# An antibody Fv against the strands of ribosomal protein bL21

The surface that this antibody Fv covered on its target was built mostly from β-strands, with nonpolar side chains lying among polar and positively charged ones. The target was large ribosomal subunit protein bL21 from Bacteria candidate phyla. All structures and shifts in binding described here were computed, and none was confirmed by measurement.

Target sequence: MFAVIESKGFQYVVTKGQKIKIPAIIAEKGKEVEFDKVLMIKDNGKTLVGKPYVEGAKVKGIVKECGRFPKIVVFKFIRKEKYRRKRGHHQAFCEVEITSIQR

Starting design: VH: QVQLVQSGAEVKKPGASVKVSCKASGYTSDLYLMHWVRQAPGQGLEWMGRIWSFIPLAKYAPRLQDRVTMTRDTSTSTVYMELSSLRSEDTAVYYCARSEPDGPIDYWGQGTTVTVSS VL: DVVMTQSPLSLPVTLGQPASISCKSSQSLLPMDGNTLLHWFQQRPGQSPRRLIYKVSNRDSGVPDRFSGSGSGTDFTLKISRVEAEDVGVYYCMQDLQQTLTFGQGTRLEIK

Modelled complex:
């Protein structure tokens, strides 16, 4: 069984026990999170497709940890005034372990 | 065997629109992404966007998002790409390309030549 | 915003000799699950592209073992151990982080 969920404009294909990293969740380690924007569920060849969301479906997970995405400095600084300016703005993320996919 | 079959070549005038179809046949999963990639003469590959096969949800390249629309017909396993307000620089071969949700592109269509000329 | 840069753009090679193509990304391609979403495609003259190598180093079905891929982070390489006449074409690297694709400019491989 897997599901396709949407969180903050991004889609994730998830299965029970999978860990995913999602941006900008305001949550603490150990907290349960719920994804109610479920686009599809597939179970043993049976497919439920949302219009756009599967009504009543929920995917739950638990926050394992949160941090920042690393951002590599672009190797070539061709703009002279920007040569030492780094794109070091890190985006926050949380790692979430999927605990259930409910129809 | 999986095949992606595209509609035939098109000749268009500037300012018109073109709609290219891509039909999946053979063994095909119910869930996949259809990408559209174009190639101007003598140039490299340019990603235009993608649409889910079963969900009416598309994502477009920022450079094209104001002019491109992707749609699907699940009953015929067909995906469409429409590009509006055509310009001469839109002259290209347009490919559809399939991927599994978490996988890279695995199959390509034969390509559809679109020529934009006055 | 990920830019993929290939070098060289033109690669004339003598039959039977090795060839090497570099691909560099403007951002690390290491995804959250430890898989690197960097892939290589071959486009023979007059044909659609075909997948050669996926996730850096995995050869696709039917791809000869003279093709190999390597790399990590931002630097990746496609190697052909002994170039054959059928290898003529353009080679593209591609990344697909978050289902948004970016191709390198392509490397045209020709026989001298």
């Amino acid at each position: 069984m897997f599901a396709v969920i949407e969180s903050k404009g991004f889609q994730y294909v998830v299965t029970k026990g999978q860990k995913i990293k999602i941006p900008a969740i305001i949550a603490e380690k150990g907290k349960e999170v719920e994804f109610d924007k479920v686009l599809m569920i597939k179970d043993n060849g049976k497919t439920l497709v949302g219009k756009p969301y599967v009504e009543g479906a929920k995917v739950k997970g638990i926050v394992k940890e949160c941090g920042r995405f690393p951002k590599i400095v672009v190797f070539k600084f061709i703009r002279k005034e920007k040569y030492r300016r780094k794109r070091g703005h890190h985006q926050a993320f949380c790692e979430v372990e999927i605990t259930s996919i409910q129809r | 065997q999986v095949q992606l079959v595209q509609s035939g070549a098109e000749v268009k005038k500037p300012g018109a629109s073109v709609k290219v179809s891509c039909k999946a046949s053979g063994y095909t999963s119910d869930l996949y992404l259809m990408h559209w990639v174009r190639q101007a003469p003598g140039q490299g590959l340019e990603w235009m966007g993608r649409i889910w096969s079963f969900i009416p949800l598309a994502k477009y390249a920022p450079r094209l998002q104001d002019r491109v629309t992707m749609t699907r017909d699940t009953s015929t396993s067909t995906v469409y790409m429409e590009l509006s307000s055509l310009r001469s620089e839109d002259t290209a071969v347009y490919y559809c390309a399939r991927s599994e949700p978490d996988g890279p592109i695995d199959y390509w269509g034969q390509g559809t030549t679109v020529t934009v000329s006055s | 915003d990920v830019v993929m840069t290939q070098s060289p753009l033109s690669l004339p090679v003598t039959l039977g000799q090795p060839a090497s193509i570099s691909c560099k990304s403007s951002q690390s391609l290491l995804p959250m699950d430890g898989n690197t979403l960097l892939h290589w495609f071959q486009q023979r003259p007059g044909q659609s592209p075909r997948r050669l190598i996926y996730k850096v180093s995995n050869r696709d079905s039917g791809v000869p073992d003279r093709f190999s891929g390597s790399g990590s982070g931002t630097d990746f390489t496609l190697k052909i151990s002994r170039v054959e006449a059928e290898d003529v074409g353009v080679y593209y690297c591609m990344q697909d982080l978050q289902q948004t694709l970016t191709f390198g400019q392509g490397t045209r491989l020709e026989i001298k």

Residues are numbered sequentially along each chain. Each round altered the best design so far, the incumbent, and was ranked against it.

## Heavy-chain loops near target Val13 and Met40

Round 1 made heavy-chain D102W in CDR-H3, where the aspartate only grazed target Val13. The variant was expected to bind more weakly than the incumbent and was dropped. It could not be placed reliably on the target, perhaps because the bulky indole lacked room.

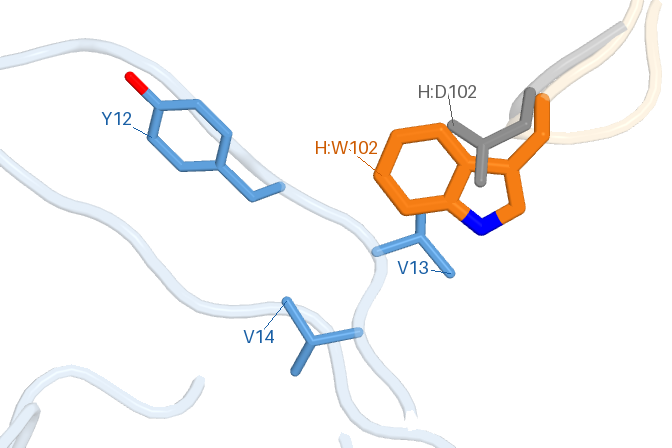
Heavy-chain D102W is overlaid on the earlier pose, with the old side chain gray, the new one orange, and target Tyr12, Val13 and Val14 blue. The close-ups each come from a single predicted structure, whose polar contacts are dashed; the text follows the consensus of the predictions, so the two can differ.

Round 2 made heavy-chain F54L in CDR-H2, where the phenylalanine lay against target Met40, Thr47 and Val49. Predicted affinity rose sharply, and this variant became the incumbent. Leucine kept only the Met40 contact, so the contacts alone did not explain the gain. A smaller aliphatic side chain may have let the loop settle more comfortably.

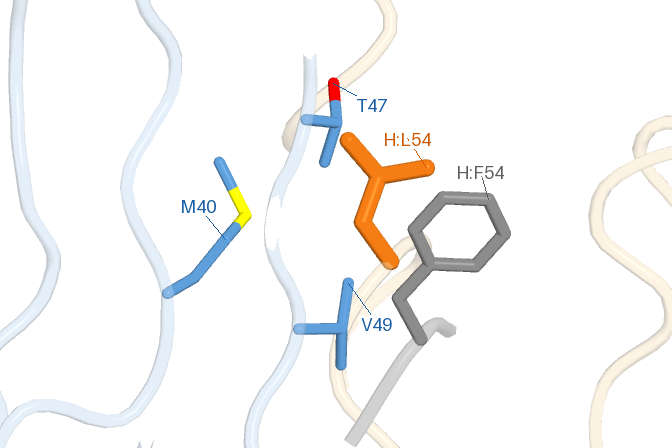
Heavy-chain F54L is shown with target Met40, Thr47 and Val49.

## Charged and polar contacts at target Lys42 and Gln11

Round 3 combined heavy-chain D30A + light-chain M32L. The aspartate formed a salt bridge with target Lys42, and the methionine rested on target Lys21 and Phe69. The pair was predicted to be detrimental and was set aside. Leucine additionally reached target Phe93, but alanine made no lasting contact. Losing the salt bridge was a plausible cause, though neither change was tested alone.

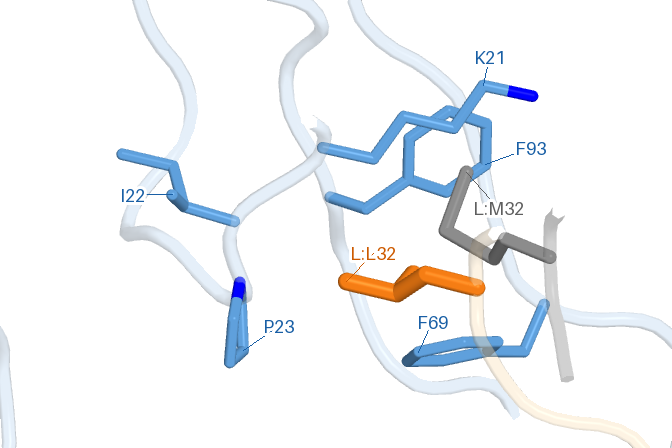
Light-chain M32L is shown with target Lys21, Phe69 and Phe93.

Round 4 made heavy-chain L57H in CDR-H2, where leucine leaned on target Gln11. In the model, this disfavored complex formation, so leucine stayed. The histidine and heavy-chain Trp52 both hydrogen-bonded to Gln11, while light-chain Ser28 and Leu30 gained contacts with target Ile72 and Pro70, respectively. The new bonds may not have repaid the cost of stripping water from polar groups.

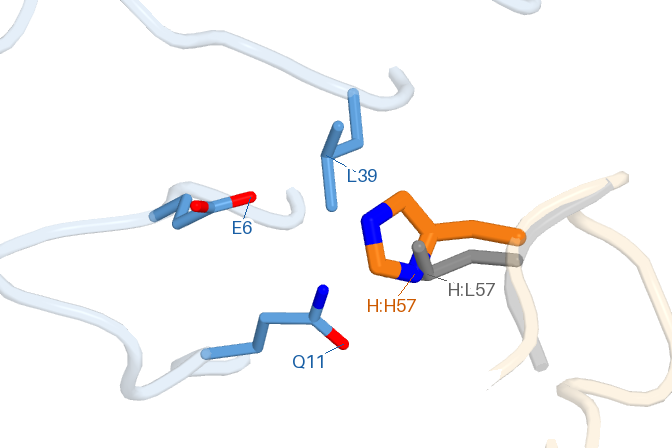
Heavy-chain L57H is shown with target Glu6, Gln11 and Leu39.

Round 5 combined heavy-chain R50E + L57D + light-chain S28H. The arginine hydrogen-bonded to target Gln11, the leucine touched the same residue, and the serine brushed target Val73. This binder was predicted to fall far short of the incumbent, and no credible complex emerged. Replacing a hydrogen-bond donor and a nonpolar neighbor with carboxylates may have disrupted the site around Gln11.

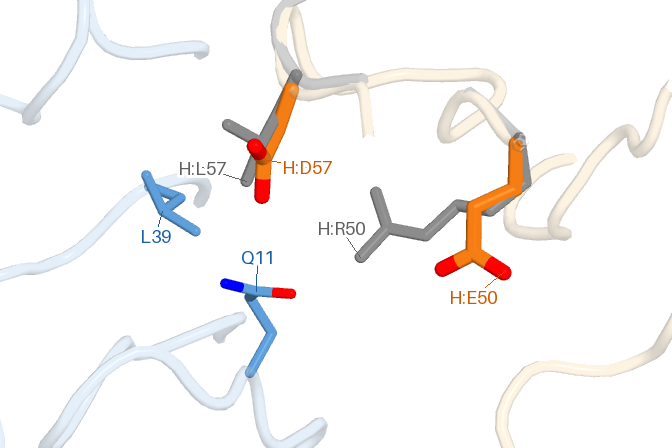
Heavy-chain R50E + L57D is overlaid on the earlier pose beside target Gln11 and Leu39.

Round 6 combined heavy-chain D30L + P101L + light-chain Q27V. The aspartate paired with target Lys42, the proline sat on target Val13, and the glutamine skimmed target Ile72 and Val73. Much weaker binding was expected, and the incumbent stood. The binding geometry was uncertain. Leucine could not preserve the salt bridge, but the other changes may also have contributed.

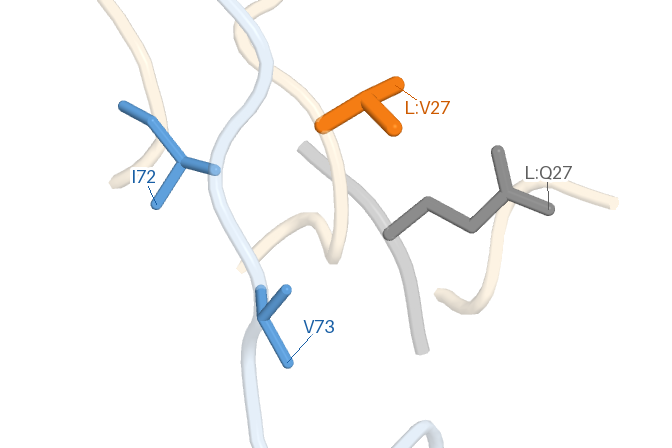
Light-chain Q27V is shown with target Ile72 and Val73.

Round 7 combined heavy-chain L54F + L57S + light-chain Q98V, at residues touching target Met40, Gln11 and Phe10, respectively. Computed affinity dropped steeply, and the variant, which had no dependable placement, was discarded. Restoring the phenylalanine reversed round 2 and probably accounted for part of the loss.

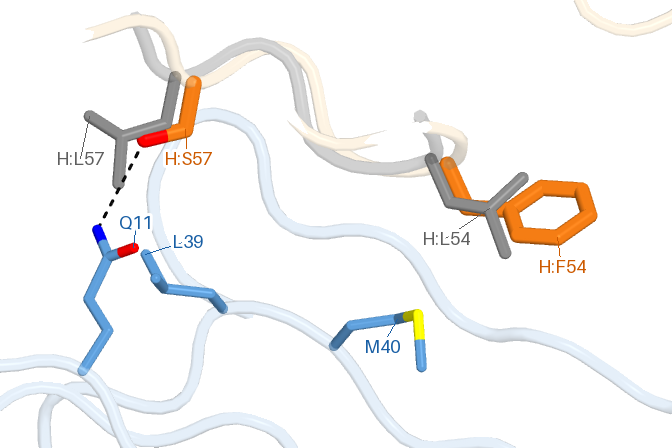
Heavy-chain L54F + L57S is shown with target Gln11, Leu39 and Met40.

## Packing around target Phe69 and Val13

Round 8 combined heavy-chain D102Q + light-chain M32F + Q98N. The aspartate had no stable contact in the incumbent, the methionine touched target Lys21 and Phe69, and the glutamine touched target Phe10. The computed verdict was beneficial, and all three changes were carried forward.

Light-chain Phe32 made a backbone hydrogen bond to target Lys21 and nestled among target Lys21, Ile22, Pro23, Phe69 and Phe93. Light-chain Asn98 stayed on target Phe10, while heavy-chain Gln102 lightly touched target Gln11, Tyr12 and Val13. Fuller packing or removal of an unpaired charge could have helped, but the credit could not be divided.

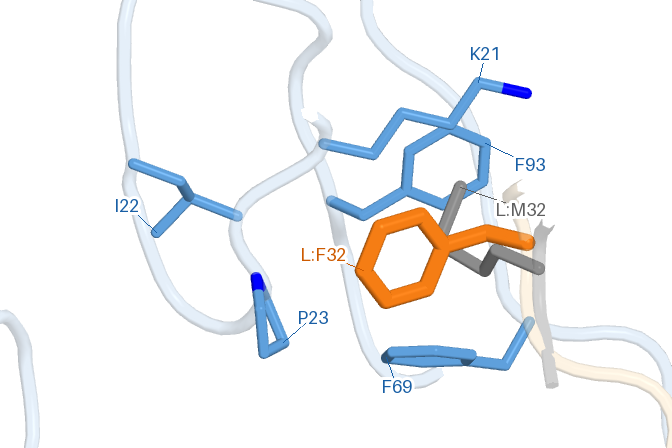
Light-chain M32F is shown with target Lys21, Ile22, Pro23, Phe69 and Phe93.

Round 9 made heavy-chain P101L alone, replacing the CDR-H3 proline on target Val13. The change was predicted to disfavor complex formation and was not kept. Leucine still touched Val13, but heavy-chain Arg50 lost its hydrogen bond to target Gln11, and light-chain Asn98 and Gln99 left target Phe10. The rigid proline may have held the loop in a shape that supported those contacts.

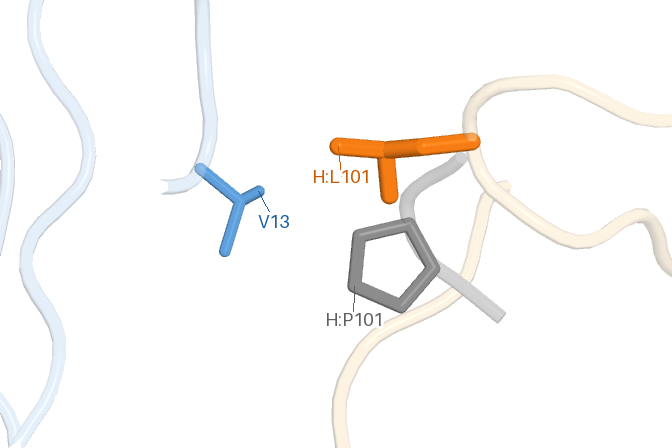
Heavy-chain P101L is shown with target Val13.

Round 10 made heavy-chain L31Y in CDR-H1, where leucine fitted against target Phe2, Val13 and Met40. In the prediction, this binder greatly underperformed the incumbent, which remained. No trustworthy bound structure was obtained. Tyrosine was probably too large, or its hydroxyl too polar, for this hydrophobic patch.

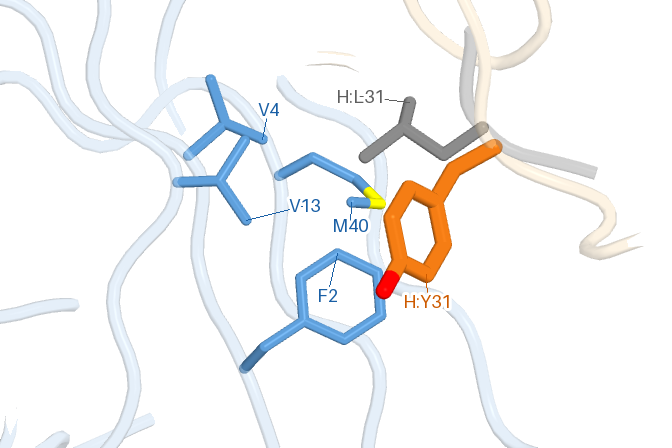
Heavy-chain L31Y is shown with target Phe2, Val4, Val13 and Met40.

Round 11 combined heavy-chain W52H + light-chain F32D. The tryptophan covered target Val4, Gln11 and Val13, and the phenylalanine occupied the patch around target Pro23, Phe69 and Phe93. The variant was expected to bind far more weakly and was rejected. Its contacts could not be established, but both changes traded a large nonpolar surface for a smaller polar one, and either could have been costly.

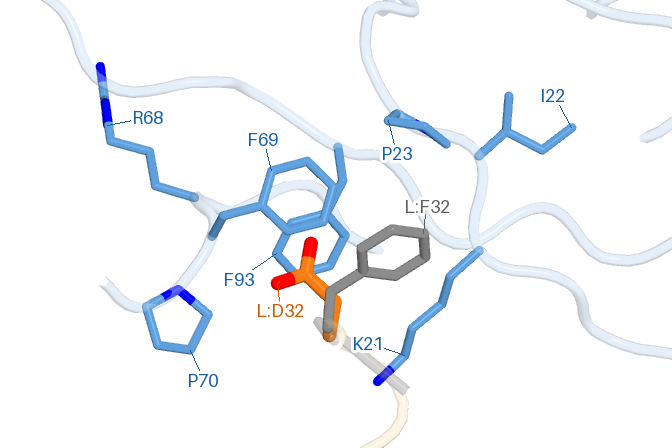
Light-chain F32D is overlaid on the earlier pose near target Lys21, Pro23, Phe69 and Phe93.

## CDR-H2 along target Leu39 and Met40

Round 12 combined heavy-chain I55L + Q102Y. The isoleucine pressed on target Val4 and Met40, while the glutamine grazed target Gln11, Tyr12 and Val13. Modelled affinity moved downward, and neither change was retained. Leucine added target Leu39, as did heavy-chain Leu57, and tyrosine rested on target Val13 and hydrogen-bonded to that strand's backbone. However, heavy-chain Arg50 lost target Gln11, heavy-chain Trp52 lost target Val4, and light-chain Gln99 lost target Phe10. The new contacts seemed to displace more useful ones.

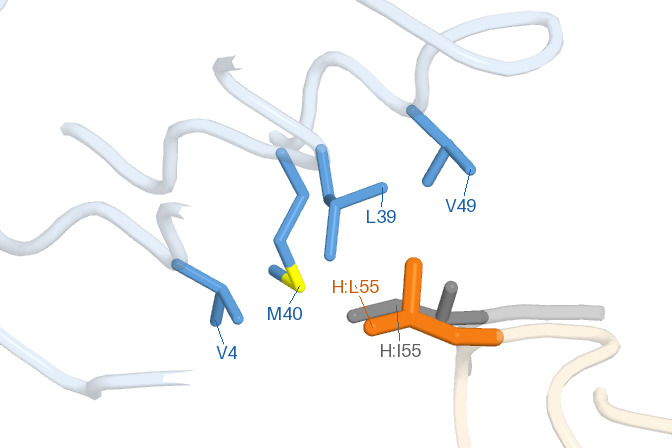
Heavy-chain I55L is shown with target Val4, Leu39, Met40 and Val49.

Round 13 made heavy-chain L57Y, replacing the leucine on target Gln11. The calculation judged it detrimental, and leucine remained. Tyrosine touched target Gln11 and Pro52, heavy-chain Trp52 gained a hydrogen bond to target Gln11, and light-chain Leu30 reached target Phe69, but light-chain Gln99 left target Phe10. Together with round 4, this suggested that aromatic rings suited the position less well than leucine.

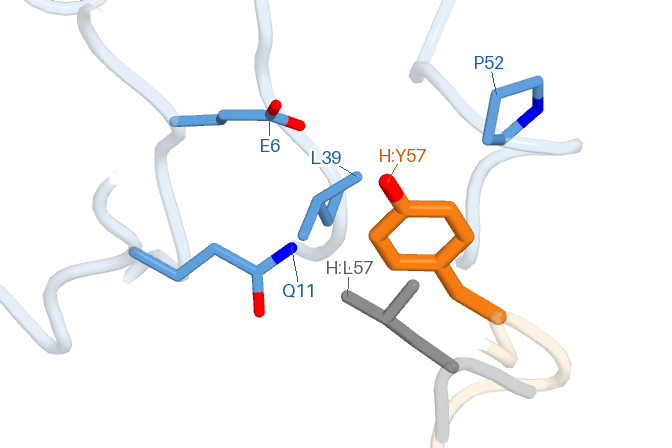
Heavy-chain L57Y is shown with target Glu6, Gln11, Leu39 and Pro52.

Round 14 combined heavy-chain L54M + light-chain L30F. The first leucine lay on target Met40, and the second scarcely reached target Pro70. The pair was predicted to leave complex formation about unchanged, so the incumbent stayed. Methionine kept the Met40 contact and phenylalanine engaged target Phe69 and Pro70, while light-chain Phe32 lost target Phe93 and light-chain Gln99 lost target Phe10. Gains and losses may have cancelled.

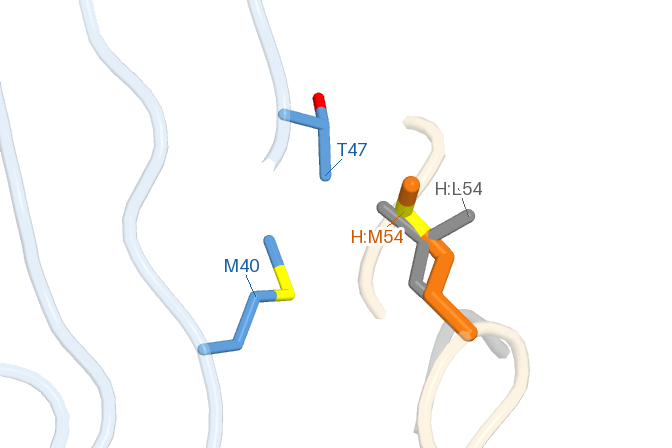
Heavy-chain L54M is shown with target Met40 and Thr47.

## CDR-L1 beside target Phe69

Round 15 combined light-chain P31H + F32M. The proline had no persistent target contact, and the phenylalanine spanned target Lys21, Ile22, Pro23, Phe69 and Phe93. This binder was predicted to outbind the incumbent and replaced it.

Methionine kept the backbone hydrogen bond to target Lys21 and all that packing except Ile22, while histidine just brushed target Phe69. Light-chain Ser26 gained a backbone-to-backbone hydrogen bond with target Val74, and light-chain Lys24 settled against target Arg84 despite their like charges. Removing the proline may have freed the loop to align with the target strand, although the two changes were not separated.

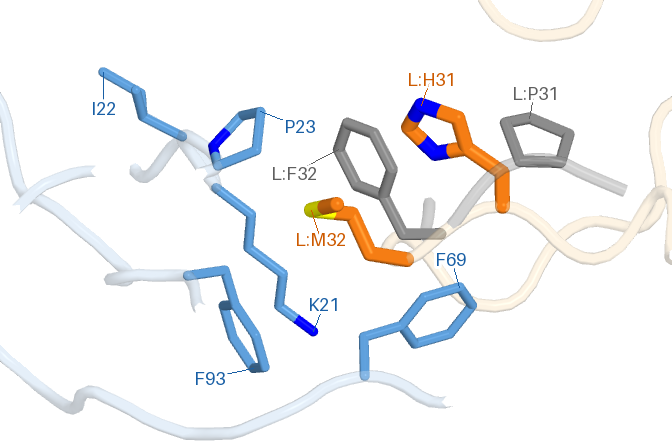
Light-chain P31H + F32M is shown with target Lys21, Pro23, Phe69 and Phe93.

Round 16 combined heavy-chain W52V + light-chain L30Q + L97E. The tryptophan covered target Val4, Gln11 and Val13, light-chain Leu30 touched target Phe69, and light-chain Leu97 had no consistent target partner. Far weaker binding was expected, and the incumbent was kept. No convincing complex was modelled. Lost hydrophobic packing was a likely cause, though no single change could be blamed.

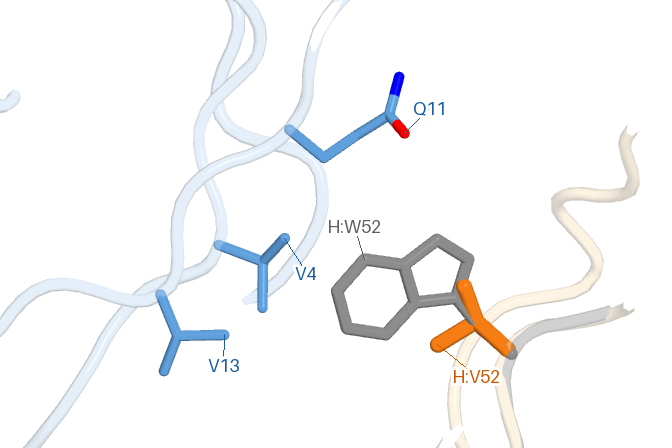
Heavy-chain W52V is overlaid on the earlier pose beside target Val4, Gln11 and Val13.

## The whole interface

The best design came from round 15 and differed from the start by heavy-chain F54L + D102Q + light-chain P31H + Q98N. It was predicted to bind far better than the start, and its interface was modelled with moderate confidence.

Final design: VH: QVQLVQSGAEVKKPGASVKVSCKASGYTSDLYLMHWVRQAPGQGLEWMGRIWSLIPLAKYAPRLQDRVTMTRDTSTSTVYMELSSLRSEDTAVYYCARSEPQGPIDYWGQGTTVTVSS VL: DVVMTQSPLSLPVTLGQPASISCKSSQSLLHMDGNTLLHWFQQRPGQSPRRLIYKVSNRDSGVPDRFSGSGSGTDFTLKISRVEAEDVGVYYCMQDLNQTLTFGQGTRLEIK

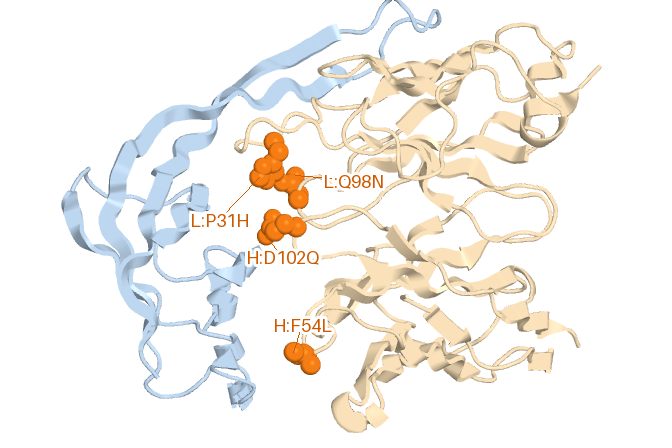
The final complex is shown with the target pale blue, the binder pale orange, and side chains that differ from the start as orange spheres.

Over target Phe2, Val4, Val13 and Met40, the predictions favored closely fitted nonpolar side chains: heavy-chain Leu31, Trp52, Ile55 and Pro101, with leucine rather than phenylalanine at heavy-chain position 54. The best design also kept heavy-chain Asp30 paired with target Lys42, and heavy-chain Arg50 and Leu57 against target Gln11. Among these, single changes supported only the preferences at heavy-chain positions 31, 54, 57 and 101.

At light-chain position 32, the favored designs carried methionine or phenylalanine against target Lys21, Pro23, Phe69 and Phe93. In the best one, the CDR-L1 backbone bonded to target Ile72 and Val74, the amide-bearing light-chain Asn98 and Gln99 lay on target Phe10, and light-chain Asp75 formed a salt bridge with target Arg84.

The predictions disfavored aromatic rings at heavy-chain positions 31, 54, 57 and 102, as well as combinations that shrank heavy-chain Trp52 or placed carboxylates beside target Gln11 or Phe69. Added contacts alone were a poor guide, because several variants gained them and were still predicted to bind more weakly.